How does a small protein get a grip on a surface made largely of charged and polar side chains? Such groups are already well served by water, and a binder has to offer them something better. Our target, a transcriptional regulator from Burkholderiaceae, posed that problem with a mostly helical site where arginines, a histidine and a tyrosine lay among acidic residues.

Here is the target sequence, which may be just one domain of the protein: MDLDTYLSQVGALTVAELRARMATFGYKVKSDAQLRQWRHRYAGRLPSPENCRGLELATGGVVTRQAMRPDDWHLIWPELADAPSTDAKEAA

And here is the starting design, a minibinder of 64 residues: SAEAPEIEMDSLKQDISESDSVTFLENLLEEVQGFAKRNGEENPNIQKLLASVRRKIAEVKAAQ

The predicted pose of the binder on its target:
Amino acid sequence: MDLDTYLSQVGALTVAELRARMATFGYKVKSDAQLRQWRHRYAGRLPSPENCRGLELATGGVVTRQAMRPDDWHLIWPELADAPSTDAKEAA
Amino acid sequence: SAEAPEIEMDSLKQDISESDSVTFLENLLEEVQGFAKRNGEENPNIQKLLASVRRKIAEVKAAQ
């Protein structure tokens, strides 16, 4: 799910709450405006690979790295490209 | 939390005030419209926020 769809849902975090939650995971977003720029893809702005992970953690896995970087996620995280249903096969 | 809507309105006010981009301000208008649906479209403070983003859009367009 992308960030705008996530934040538009009933009961979703506010932008300010999501930014605060990212900080609790160690991902400091510069401002609420920065998060809004990612939300709206303003001027082609996307979160860095590090902040994509922060968004994923802060949303409990709902905002995915693939959704936030649709054009290059497979270059950054090639392991996700080879992961049909068996990617979670690690039995440990 | 009970303070989360108030904090979000202040966040939106700041971003509206600091933007000179019609495209970004139109995105903020959509956010404020969604905020109004979730928090009460009749709320006079939310109606003031809606008016302020529309006014900022008009001001920025007039300055182009």

Every structure and every effect on binding that follows was computed, and none was measured.

At the outset, the binder's first helix lay against the target's Thr14 to Ala16, Asp32, Ala33 and Arg36. A loop reached Tyr42, and the second helix covered Arg36, Gln37, Arg39, His40 and Tyr42. Each edit was made to the best binder so far, which we will call the template.

For the E31A variant, predicted affinity relative to the template fell sharply. The binder's Glu31, on the second helix, had formed salt bridges with the target's Arg36 and Arg39 and a hydrogen bond with His40, while resting against each. Alanine has neither the charge nor the reach for that, which probably explains why no reliable complex emerged.

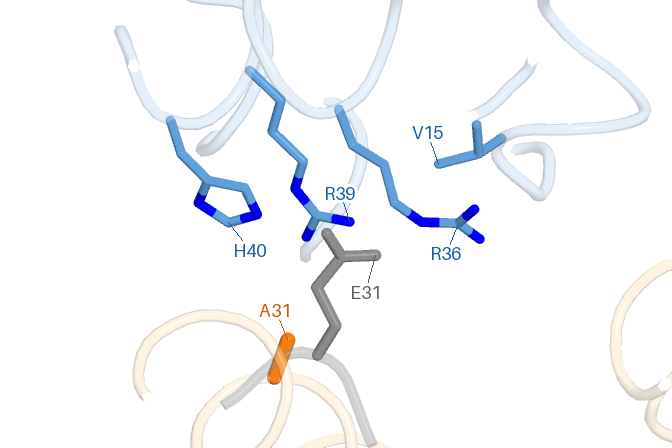
E31A overlaid on the template's pose by the target's Val15, Arg36, Arg39 and His40, with the old side chain gray, the new one orange and target residues blue. Throughout, dashed lines are the polar contacts of just the one model drawn; the discussion ignores those that don't recur across predictions.

Now, when it came to Q47K, modelled binding got much worse. The binder's Gln47 sat on the third helix with no lasting contact to the target, yet with lysine there the binder could not be placed with confidence. The contacts do not explain this one.

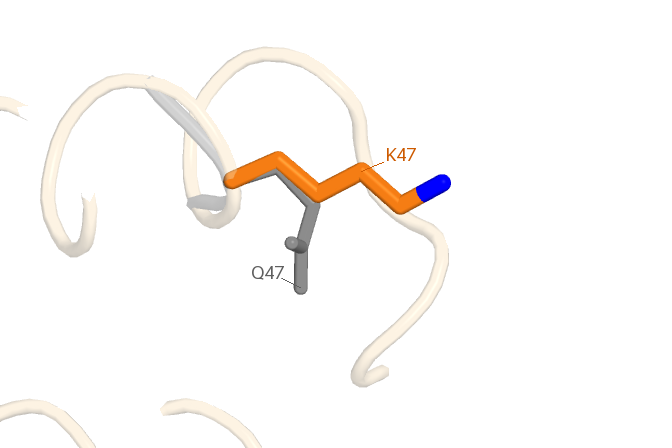
Q47K overlaid on the template's pose, with no target residue near enough to draw.

After D15N, the binder was predicted to bind far more tightly, and this became the template. On its first helix, Asp15 had lain against the target's Ala33, hydrogen-bonded to that residue's backbone and made a salt bridge with Arg36. Asn15 still leaned on Ala33, lost the backbone bond, and met Arg36 through a hydrogen bond. Why would giving up a salt bridge help? One possibility is that a neutral amide costs less to pull out of water and avoids repulsion from the target's nearby Asp32.

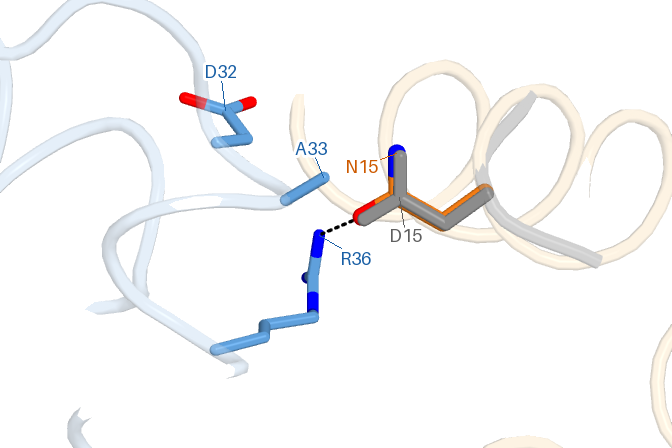
D15N with the target's Asp32, Ala33 and Arg36.

Carrying L28D, the binder was severely impaired in predicted binding. Its Leu28, on the second helix, had only grazed the target's Arg36, and the aspartate version found no dependable pose. An acid near an arginine sounds attractive, but the leucine may have been supporting the binder's own fold, and aspartate is poor both at being buried and at forming helices.

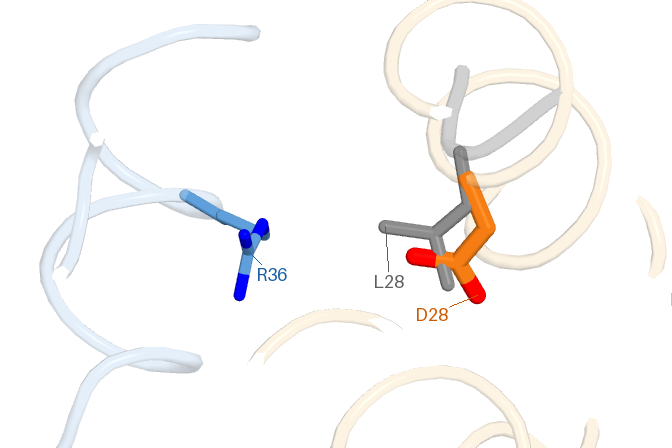
L28D overlaid on the template's pose near the target's Arg36.

Introducing N27F raised predicted binding, and the edit joined D15N in the template. The binder's Asn27, on the second helix, had rested against the target's His40, and Phe27 did the same. With the partner unchanged, the gain plausibly came from the quality of the contact, since an aromatic ring offers histidine a broad, flat face.

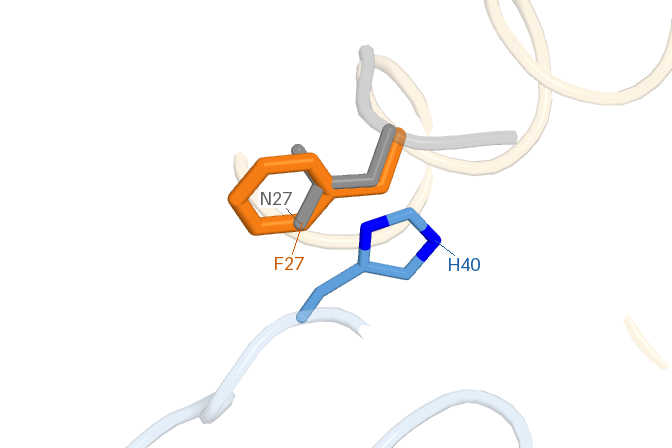
N27F beside the target's His40.

For the F27V variant, computed affinity dropped far below the template's. Valine still touched the target's His40. Elsewhere, the binder's Thr23 gained a hydrogen bond to Tyr42 and its Phe24 a contact with Ala33, while its Ala4 came away from Glu17. Those additions evidently did not compensate, perhaps because a short, branched side chain covers less of the histidine and sits less comfortably in a helix.

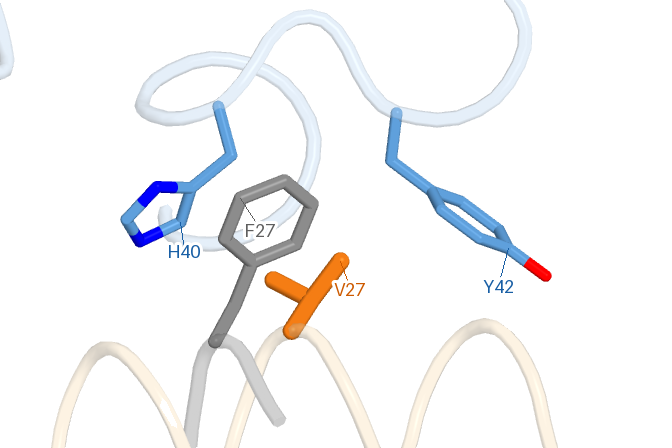
F27V with the target's His40 and Tyr42.

When it came to S21F, binding got much worse in the prediction. Ser21, in the binder's loop, had hydrogen-bonded to the target's Tyr42. Phenylalanine removed the hydroxyl and added considerable bulk, and either change could be why the model settled on no convincing arrangement. An aromatic neighbor on the target was not enough to make a ring welcome.

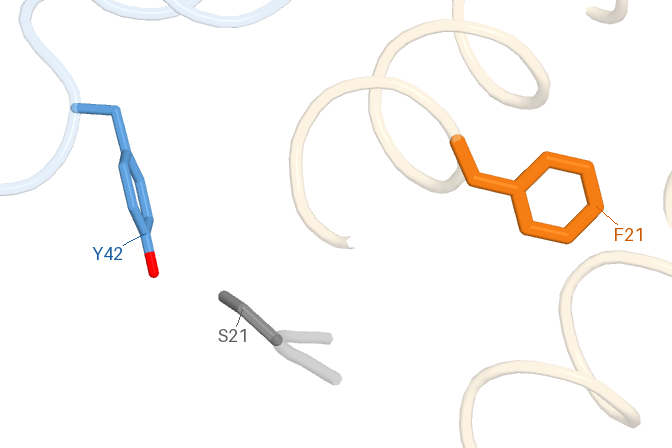
S21F overlaid on the template's pose beside the target's Tyr42.

After L12Q, the binder was expected to bind far more loosely. Leu12, on its first helix, had lain against the target's Arg36; with glutamine, the complex became uncertain. Remember that arginine has a hydrocarbon stem behind its charged tip. Leucine probably gave it a nonpolar surface to rest on, which an amide would supply poorly.

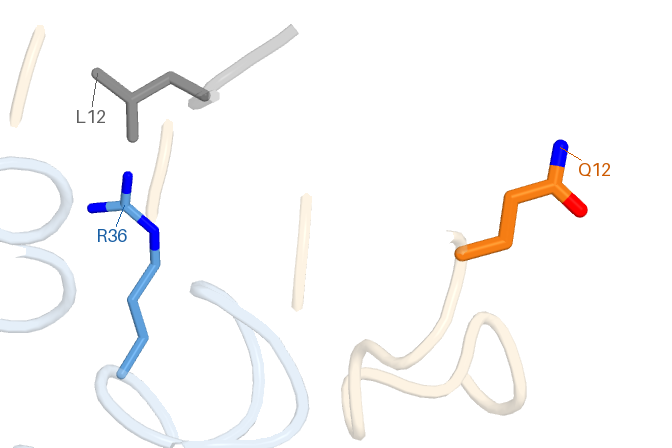
L12Q overlaid on the template's pose beside the target's Arg36.

Carrying E31A, this time alongside Asn15 and Phe27, the binder was greatly weakened in modelled binding. It adopted a different pose, in which Ala31 merely brushed the target's Leu57, and the glutamate's links to Arg36, Arg39 and His40 were gone. The improvements elsewhere apparently could not hold the original arrangement without them.

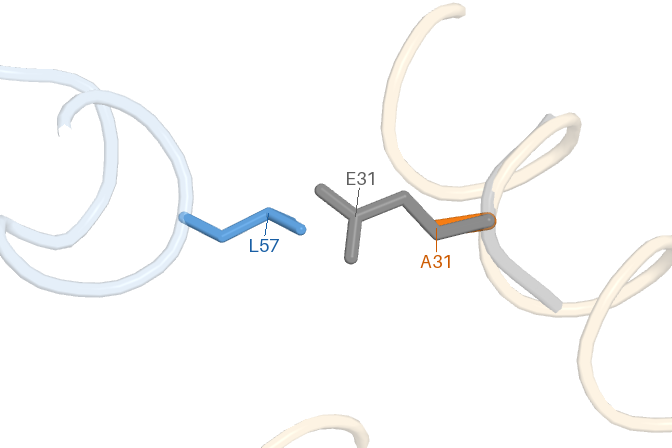
E31A near the target's Leu57, with the earlier binder overlaid on the new pose.

Introducing S11F lowered predicted binding steeply. Ser11, on the binder's first helix, had hydrogen-bonded to both Asp32 and Arg36 of the target, as a hydroxyl can by donating and accepting at once. A phenyl ring can replace neither bond and probably crowded the spot. No trustworthy pose was found.

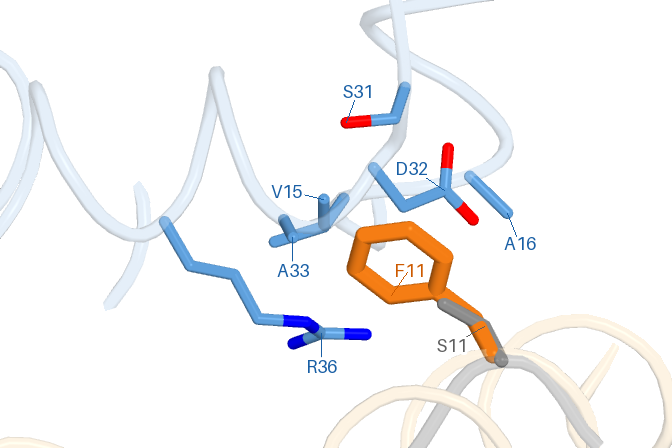
S11F overlaid on the template's pose among the target's Val15, Ala16, Ser31, Asp32, Ala33 and Arg36.

For the L12I variant, predicted affinity fell, though less drastically than with glutamine. Where leucine had sat firmly against the target's Arg36, isoleucine hardly reached it. The binder's Ala4 also lost touch with Glu17, and its Glu8 lost a hydrogen bond to the backbone of Ala16. These side chains are isomers, so shape seems to matter as well as greasiness: moving the branch toward the backbone may have shifted how the first helix sat.

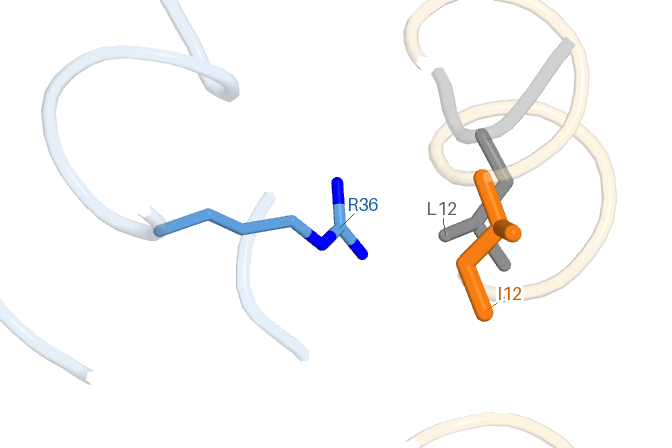
L12I beside the target's Arg36.

Now, with F27E, computed binding got much worse, and the binder had no well-defined placement. The ring that had rested on the target's His40 gave way to a flexible acid. Glutamate can pair with histidine, but taken with asparagine and valine, this result suggests that the position rewarded a broad aromatic surface.

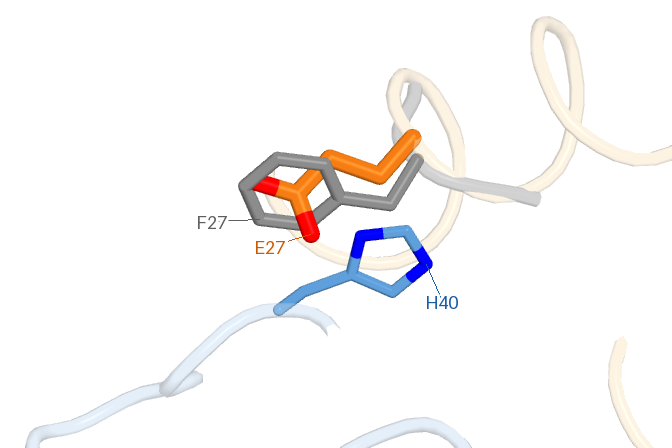
F27E overlaid on the template's pose beside the target's His40.

After S11R, the binder was predicted to hold on far more weakly. Arginine might in principle have paired with the target's Asp32, but it also brought a long, positive side chain to where serine had bonded with Arg36. No credible complex resulted. Like phenylalanine, it was probably too large for a place that suited a small hydroxyl.

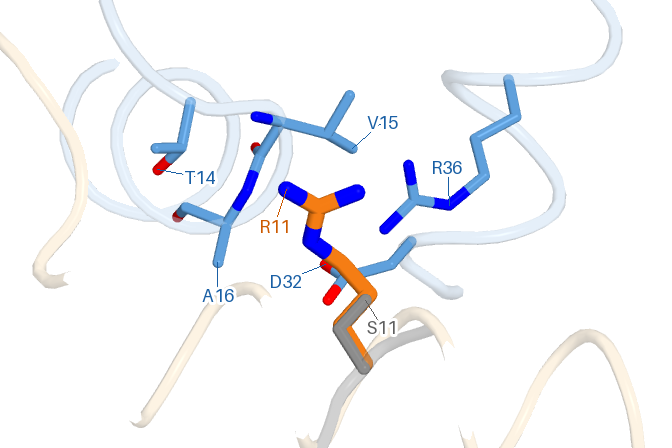
S11R overlaid on the template's pose among the target's Thr14, Val15, Ala16, Asp32 and Arg36.

Carrying F24N, the binder was heavily impaired in expected binding. Its Phe24, on the second helix, had nestled against the target's Arg36, Gln37 and Tyr42, all of which have flat groups that can lie along a ring. The smaller, polar asparagine presumably could not fill that space, and the pose was left unresolved.

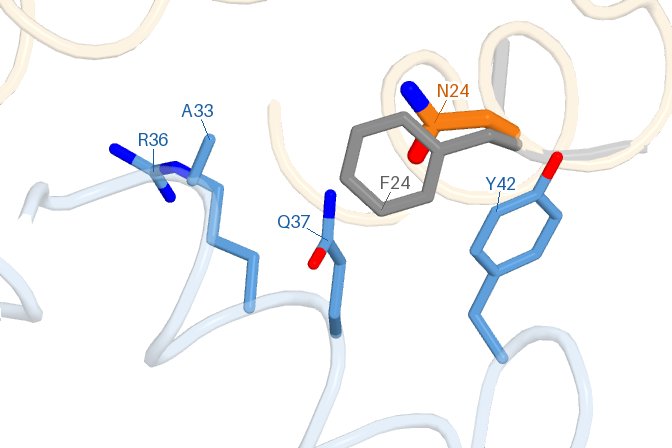
F24N overlaid on the template's pose with the target's Ala33, Arg36, Gln37 and Tyr42.

Introducing E26K raised modelled binding, and the edit was carried forward with D15N and N27F. Neither glutamate nor lysine at this position on the binder's second helix made a persistent contact with the target, so the contacts offer no explanation. Reversing a charge might have eased repulsion within a rather acidic binder, but that is conjecture.

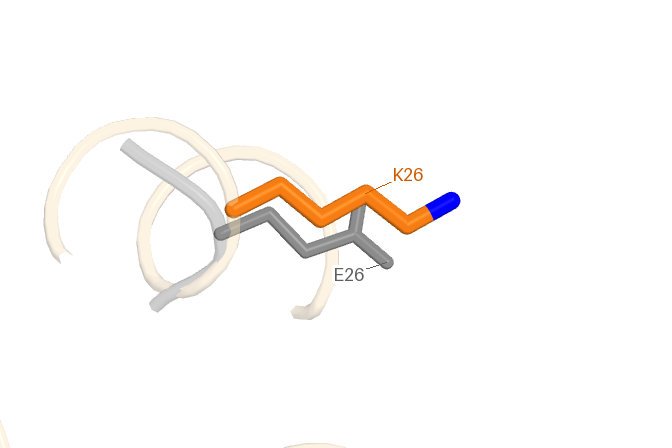
E26K, with no target residue near enough to draw.

For the F24Q variant, predicted affinity fell a long way, with no secure pose. Glutamine reaches farther than asparagine, but it too took away the binder's ring from among the target's Arg36, Gln37 and Tyr42. The two amides together suggest that what was missing was a large nonpolar face, which extra length could not restore.

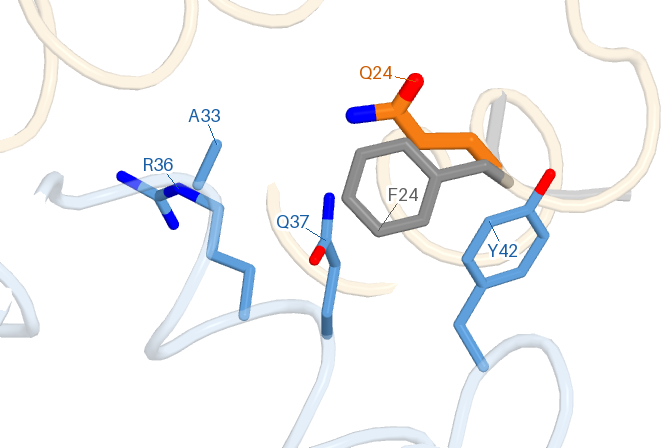
F24Q overlaid on the template's pose with the target's Ala33, Arg36, Gln37 and Tyr42.

When it came to E31Q, binding got far worse in the calculation. Glutamine keeps nearly the shape of the binder's glutamate and can still hydrogen-bond, but it cannot form salt bridges with the target's Arg36 and Arg39. The model could not confidently seat this design. Together with alanine, that points to the negative charge itself. Notice that swapping an acid for its amide had been favorable at position 15, so the surroundings seem to decide.

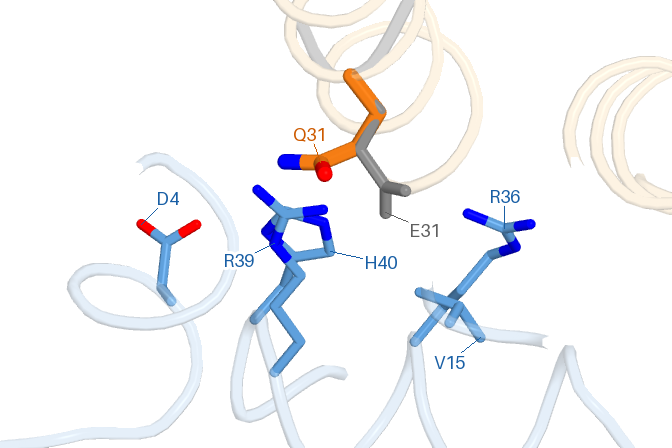
E31Q overlaid on the template's pose with the target's Asp4, Val15, Arg36, Arg39 and His40.

After N15K, the binder was expected to bind much more loosely. Its Asn15 had rested on the target's Ala33 and hydrogen-bonded to Arg36, and the lysine version yielded no reliable pose. Aspartate and asparagine are both short and can accept a hydrogen bond from arginine. Lysine is long, cannot accept one, and would probably repel Arg36.

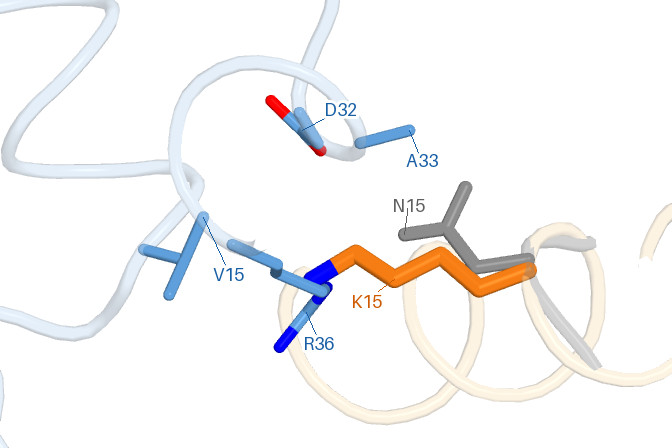
N15K overlaid on the template's pose with the target's Val15, Asp32, Ala33 and Arg36.

So the best design overall carried D15N, E26K and N27F. It had a confidently modelled interface and was predicted to bind far better than the starting binder.

Here is its sequence: SAEAPEIEMDSLKQNISESDSVTFLKFLLEEVQGFAKRNGEENPNIQKLLASVRRKIAEVKAAQ

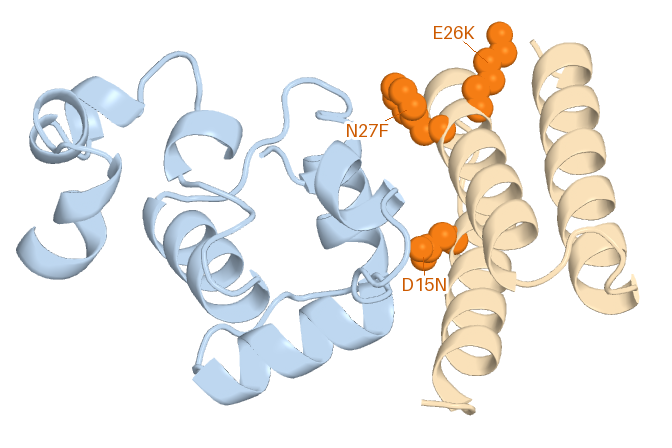
The whole final complex, with the target pale blue, the binder pale orange and the side chains that differ from the start shown as orange spheres.

What, then, does this target want? The predictions favored a binder that surrounded the target's Arg36 with both polar and nonpolar partners. On the binder's first helix, that meant a small hydroxyl at 11 to bridge Asp32 and Arg36, leucine at 12 against the arginine, and a short, neutral amide at 15 by Ala33. The binder's Glu8 also paired with Arg36 and bonded to the backbone of Val15 and Ala16, though it was never varied.

Farther along the binder, the predictions favored serine at 21 for the target's Tyr42, a ring at 24 against Arg36, Gln37 and Tyr42, another ring at 27 on His40, and a negatively charged glutamate at 31 to engage Arg36, Arg39 and His40. With little or no direct contact, they also preferred lysine at 26, leucine at 28 and glutamine at 47.

They disfavored bulk in place of the serines at 11 and 21, positive charge at 11 or 15, a polar or differently branched side chain at 12, loss of either ring, and loss of the charge at 31. On this polar surface, the designs predicted to bind best combined closely fitted nonpolar contacts with charge placed where the target's arginines could share it.